Biochemist: Our target is the Cgi121-like subunit of the KEOPS complex from Thermococci.

Its sequence is: MKIVRIERNEEEICIAKIHISDPESLLEILDETMQAVSVECWEEVAFATLLALRAFKNGRAKAKTVKGEILIRLAGTPQIRDAIAKVGARRGKNYLVAFGKGACEKLKDVIQKLKLDTVPISNCAEEELKKRFEEMALVEAK

The starting design, a 66-residue minibinder, is: SEAQKEAERAESSERVKNRLLAEVRETAPGSQLKEKLAEAKEAVKEVNKIKNEFWSGKFTARILVQ

Co-folded model of the target and the binder:
Amino acid sequence: MKIVRIERNEEEICIAKIHISDPESLLEILDETMQAVSVECWEEVAFATLLALRAFKNGRAKAKTVKGEILIRLAGTPQIRDAIAKVGARRGKNYLVAFGKGACEKLKDVIQKLKLDTVPISNCAEEELKKRFEEMALVEAK
Amino acid sequence: SEAQKEAERAESSERVKNRLLAEVRETAPGSQLKEKLAEAKEAVKEVNKIKNEFWSGKFTARILVQ
Repeated sequence: MKIVRIERNEEEICIAKIHISDPESLLEILDETMQAVSVECWEEVAFATLLALRAFKNGRAKAKTVKGEILIRLAGTPQIRDAIAKVGARRGKNYLVAFGKGACEKLKDVIQKLKLDTVPISNCAEEELKKRFEEMALVEAK
Repeated sequence: SEAQKEAERAESSERVKNRLLAEVRETAPGSQLKEKLAEAKEAVKEVNKIKNEFWSGKFTARILVQ
């Protein structure tokens, strides 16, 4: 099982790529420290999660939870319904992200407990990511 | 080269700043413009710091195999 671990200051973020057969069932089980998203590259998930955590620390979040703010940042829109439609969990390949203390242990426990199928992690070319990161950053002003 | 990458990141950071401040100027109510610009300037610094840390490798992204 390949997972990406990111540590910044006191924040731990852990990301795995998974196959989801029933997104609604999975989303009902995830707590506020986890989110599933349908995007191509782990770097998008990592950056969106870092921005979401920072937005909550600053009082600039648009969503009511960090897991919701991740969707807003990934989708480049402050409208949660539009964000869910664009990047919310879907049948097929998704990323599962956990954040906070013990994030990687939580991620591993959920994958094992629910017997989720993991798939190889994908990355994007830096040029493509630069544009994506800029659009995610601009949500701050919307 | 590393120098070229750093120049590109600085250009990207300036672009994010300019676009974010322009958006605030276009959308903020006139009576709140000064306050909203001050807030945006602080937010830009924090967002660009995170973006640049990501690209510079200052925080560690590790692929763990189990």

Where does it sit?

Structural biologist: Two binder helices lie against a helical face of the target, where hydrophobic residues are bordered by charged ones, and a binder strand pairs with the target's N-terminal strand. All the structures and binding effects we discuss are computed predictions rather than measurements.

Biochemist: Binder E53, in helix 2, forms a salt bridge with target R8. Is E53R likely to reinforce the interaction?

Structural biologist: No, it likely undermines it. The model cannot place this variant reliably, but facing one arginine with another plausibly turns attraction into repulsion. The starting design remains the running best.

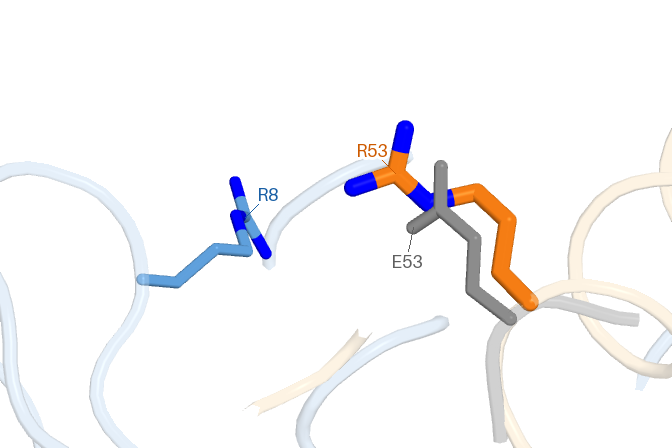
E53R is shown beside target R8, with the old side chain gray, the new one orange and the target's residues blue. Throughout, dashed lines are the polar contacts of just the one model drawn; the text follows the consensus of the predictions, so the two can differ.

Biochemist: Binder E46 makes a salt bridge with target R54 and a hydrogen bond with N58. Is the binder worse after E46I?

Structural biologist: Yes, it is predicted to bind worse, so E46 stays. Its position on the target is uncertain, though an isoleucine side chain can make neither polar interaction, which may explain the loss.

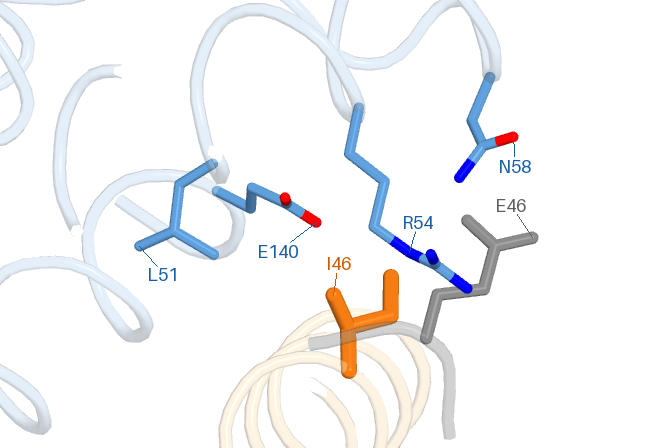
E46I is shown with target L51, R54, N58 and E140.

Biochemist: Binder W55 rests against target E126, L129 and F133. Does W55L make a better or a worse binder?

Structural biologist: A better one, by prediction, and it becomes the running best. Leucine contacts target L129, K130 and F133. The smaller hydrophobic side chain may fit this helix more easily, although some contacts elsewhere disappear.

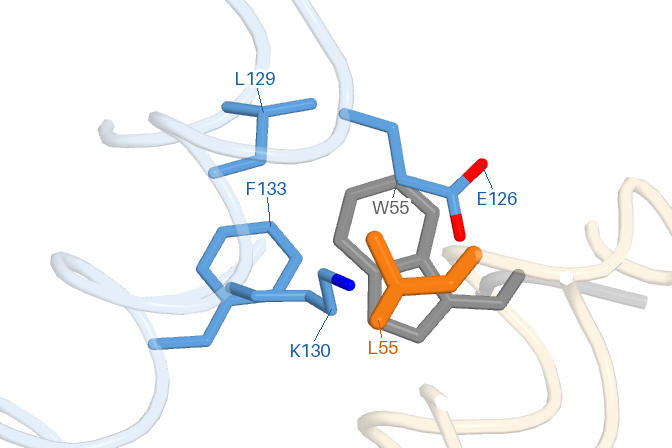
W55L is shown with target E126, L129, K130 and F133.

Biochemist: Binder K51 lies against target F47 and F133, and binder V65 against target K2. Are K51R and V65E together likely to strengthen binding?

Structural biologist: No, they likely weaken it, and neither is kept. Both positions retain their partners, while R51 adds a salt bridge to target E134 and a hydrogen bond to the K130 backbone. Binder L55 loses touch with target L129, but the contacts offer no clear explanation, and neither mutation can be blamed alone.

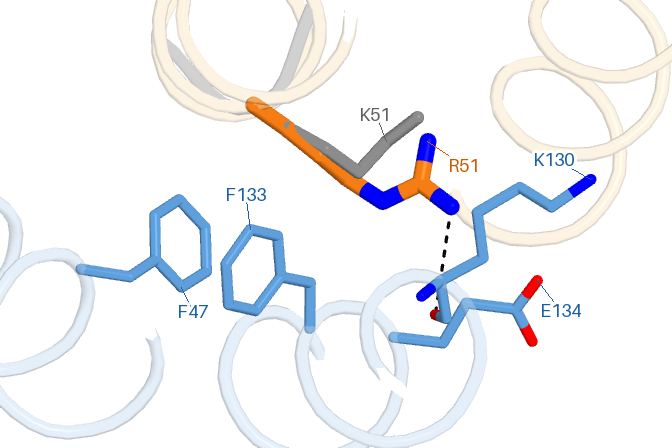
K51R is shown with target F47, K130, F133 and E134.

Biochemist: Binder T27 has no lasting target contact, while T60, in the loop, shares a backbone hydrogen bond with target E7. Is a variant with T27W and T60W worse than the running best?

Structural biologist: Yes, its predicted binding is far worse, and both are dropped. W27 reaches target A141 and K142, and W60 leans on E7 without the backbone bond. Binder R9, S12 and R15 also lose polar contacts, so the added bulk at either site may shift the binder.

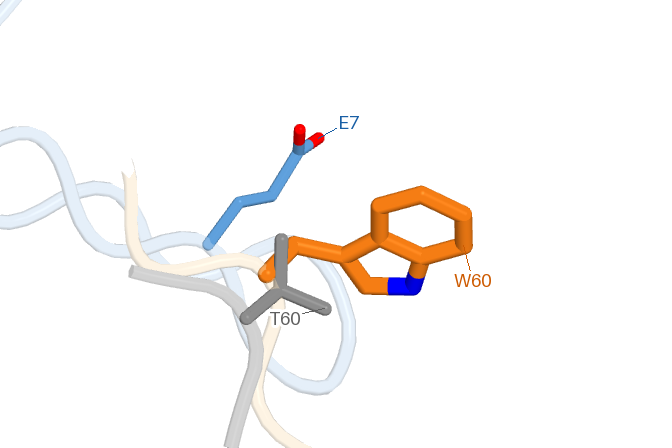
T60W is shown with target E7.

Biochemist: Binder V47, in helix 2, touches target L51, A137 and E140. Does V47I help or hurt?

Structural biologist: It is predicted to help, and joins W55L in the running best. Isoleucine keeps the same partners, and binder A43 now meets target E140. The extra carbon probably fills the space between the target helices more fully.

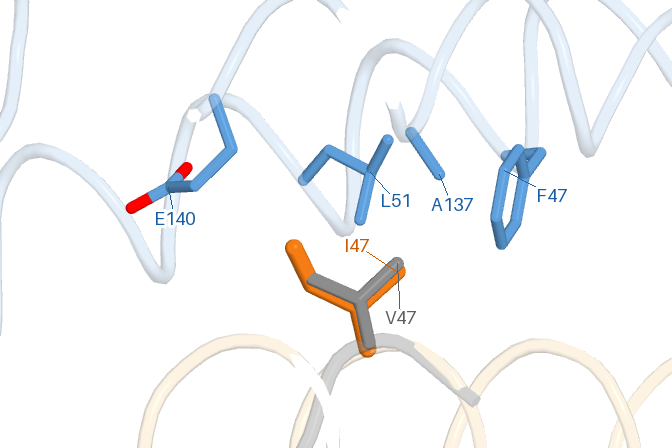
V47I is shown with target F47, L51, A137 and E140.

Biochemist: In helix 1, binder R19 pairs with the charge of target E135 and lies along L138. Is R19F likely to reinforce the interaction?

Structural biologist: No, it likely undermines it, so R19 stays. Phenylalanine still touches target L138 but gives up the salt bridge, suggesting that packing alone cannot replace the charge.

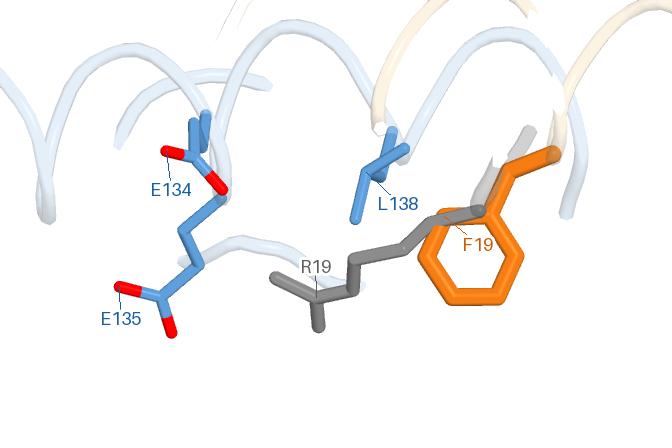
R19F is shown with target E134, E135 and L138.

Biochemist: Binder V16 touches target E134, and R19 still meets E135 and L138. Is the binder worse after V16N and R19H?

Structural biologist: Yes, it is expected to bind far worse, and neither carries forward. No dependable bound structure emerges. Asparagine may pack poorly, and the shorter, mostly neutral histidine probably loses the salt bridge, but their effects cannot be separated.

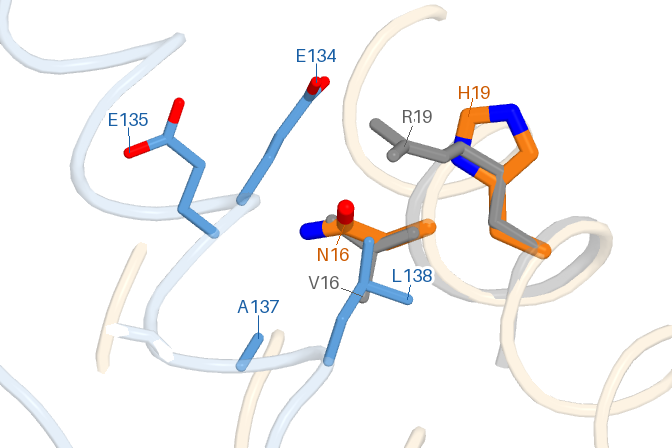
V16N and R19H are shown with target E134, E135, A137 and L138.

Biochemist: Farther along helix 1, binder E23 rests on target A141. Does E23A make a better or a worse binder?

Structural biologist: Neither; predicted binding stays comparable, and the running best stands. Alanine only grazes target A141, which suggests that the glutamate contributes little overall.

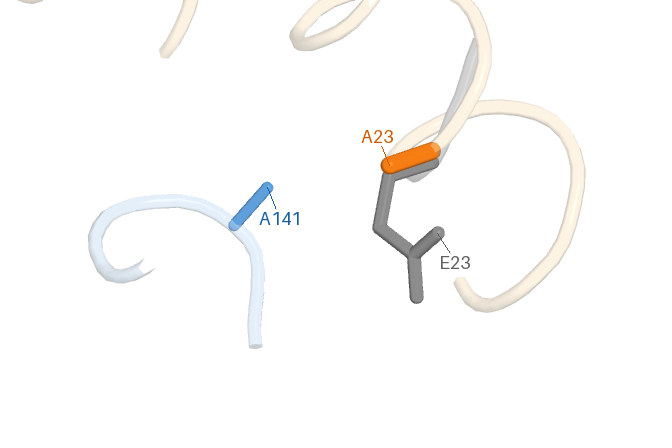
E23A is shown with target A141.

Biochemist: Binder R62, in the strand, shares a backbone hydrogen bond with target R5. Is R62S likely to strengthen the interaction?

Structural biologist: No, it likely leaves it as is, and is not kept. Serine makes the same bond, so the backbone appears to do the work here.

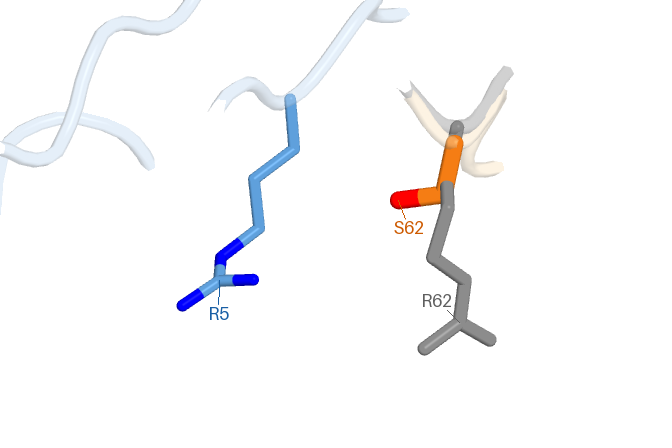
R62S is shown with target R5.

Biochemist: Binder E23 still sits against target A141. Does E23I leave the binder worse than the running best?

Structural biologist: No, it is predicted to bind better, and the mutation carries forward. Isoleucine spans target L138, A141 and K142, while binder F59 moves from target R8 and L50 to W42. Since alanine makes little difference, the gain probably comes from added hydrophobic contact more than from removing the charge.

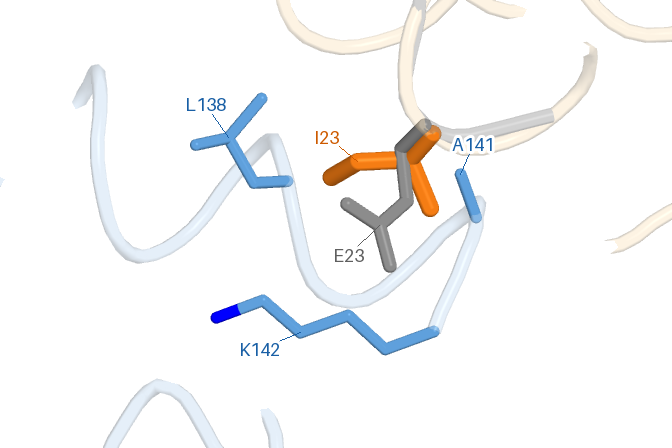
E23I is shown with target L138, A141 and K142.

Biochemist: Early in helix 1, binder R9 forms a salt bridge with target E126. Is R9N a change for better or worse?

Structural biologist: Neither, in the model, so R9 stays. Asparagine just brushes target K130, but binder K5 takes up a salt bridge with target E126, which may compensate.

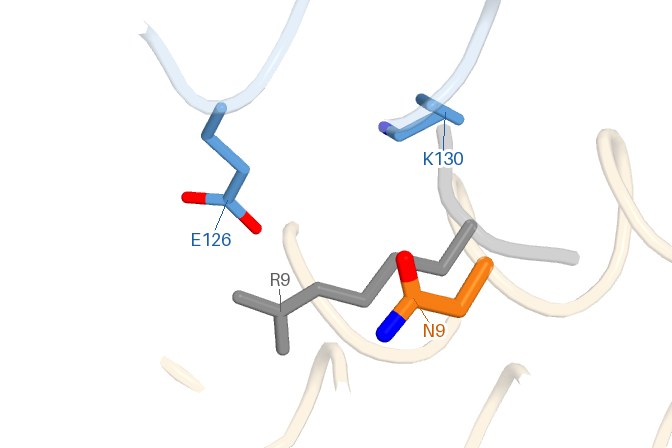
R9N is shown with target E126 and K130.

Biochemist: The binder's terminal Q66 lies against target M1, their backbones hydrogen-bonded. Is Q66R likely to reinforce binding?

Structural biologist: No, binding is likely about the same, and Q66 remains. Arginine preserves both contacts, consistent with strand pairing that depends little on this side chain.

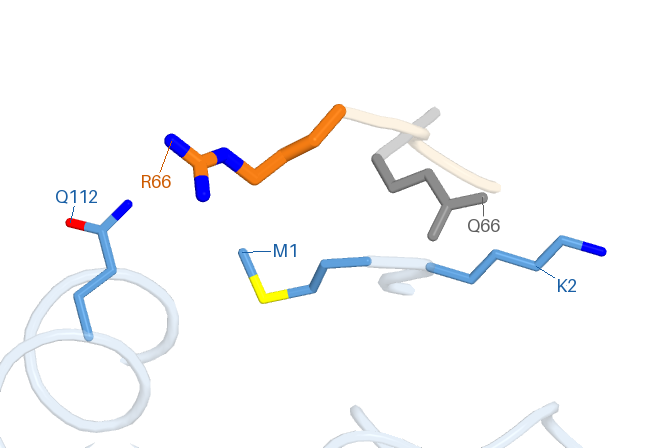
Q66R is shown with target M1, K2 and Q112.

Biochemist: Binder F54, in helix 2, contacts target W42, A46, F47, L50 and F133, and binder F59, in the loop, touches target W42. Is the binder worse after F54I and F59L?

Structural biologist: No, its computed binding is better, and both enter the running best. I54 sits against target E43, A46, F47 and F133, and L59 against target I6, R8 and L50. Binder I47 also reaches target F47. Smaller aliphatic side chains may let this cluster settle more snugly, though neither mutation can be credited alone.

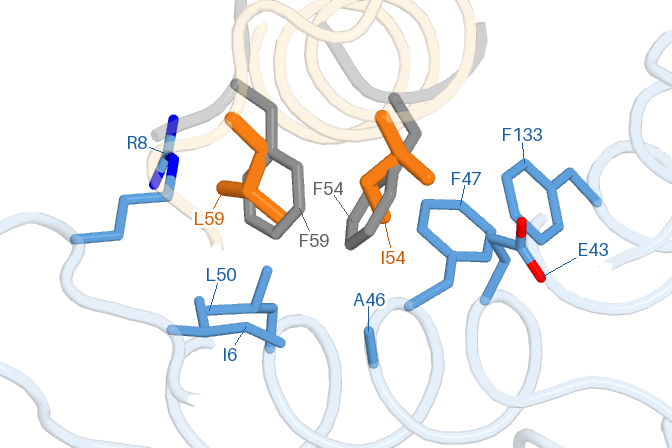
F54I and F59L are shown with target I6, R8, E43, A46, F47, L50 and F133.

Biochemist: Binder I47 now nestles among target F47, L51, A137 and E140. Does I47R make a better or a worse binder?

Structural biologist: A far worse one, by prediction, so I47 stays. Arginine gains a salt bridge with target E140, but loses F47 and approaches the positive R73. Binder R19 also loses its bridge to target E135. A long, charged side chain probably costs more in this largely hydrophobic spot than the new ion pair repays.

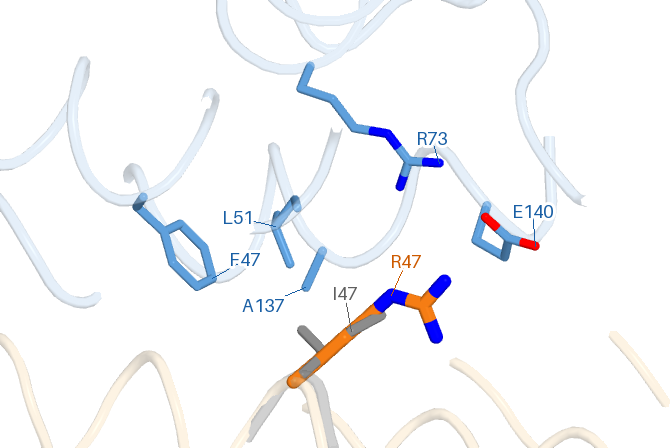
I47R is shown with target F47, L51, R73, A137 and E140.

Biochemist: Binder L20, in helix 1, touches target E140 and A141. Is L20M likely to strengthen the interaction?

Structural biologist: No, it likely changes little, and L20 remains. Methionine keeps those partners and adds target L138, so either hydrophobic side chain seems adequate.

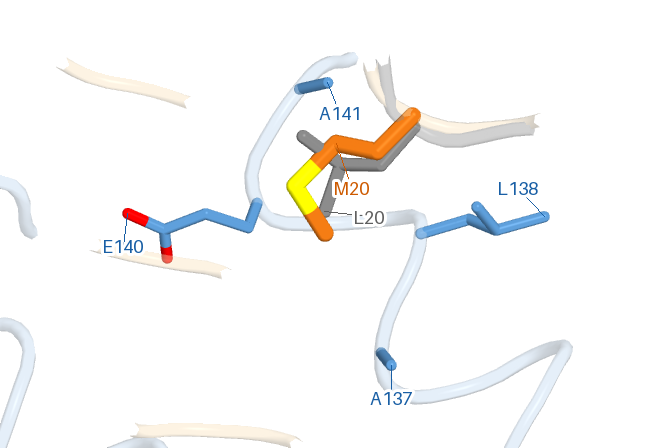
L20M is shown with target A137, L138, E140 and A141.

Biochemist: Which variant is best overall?

Structural biologist: The one carrying E23I, V47I, F54I, W55L and F59L. It is predicted to bind far better than the start, with a confidently modelled interface.

Its sequence is: SEAQKEAERAESSERVKNRLLAIVRETAPGSQLKEKLAEAKEAVKEINKIKNEILSGKLTARILVQ

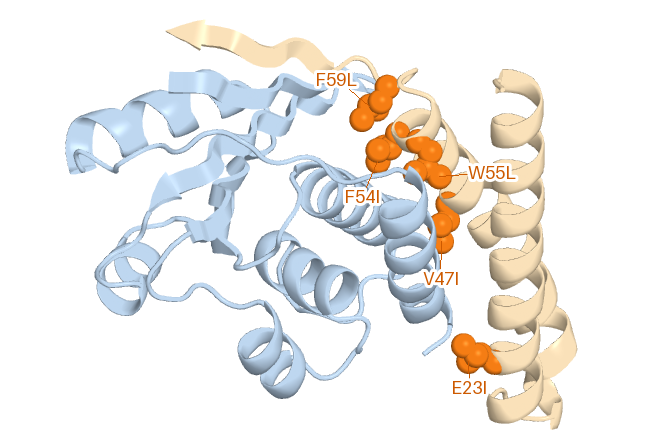
The whole final complex is shown with the target pale blue, the binder pale orange and the side chains that differ from the start as orange spheres.

Biochemist: What does this target want from a binder?

Structural biologist: The predictions favor medium-sized aliphatic side chains on its hydrophobic face. That means isoleucine at binder position 47 against target L51 and A137, leucine at 55 against target F133, and isoleucine at 54 together with leucine at 59. Near target A141, they favor isoleucine at binder position 23 and accept leucine or methionine at 20.

Around that core they favor complementary charges: binder R19 facing target E135, binder E46 facing target R54, and binder E53 facing target R8. Backbone pairing runs through binder positions 60, 62, 64 and 66, with some freedom of side chain at 62 and 66.

They argue against reversing those charges or trading them for hydrophobic groups, putting arginine at 47, and the paired mutations T27W with T60W, V16N with R19H, and K51R with V65E.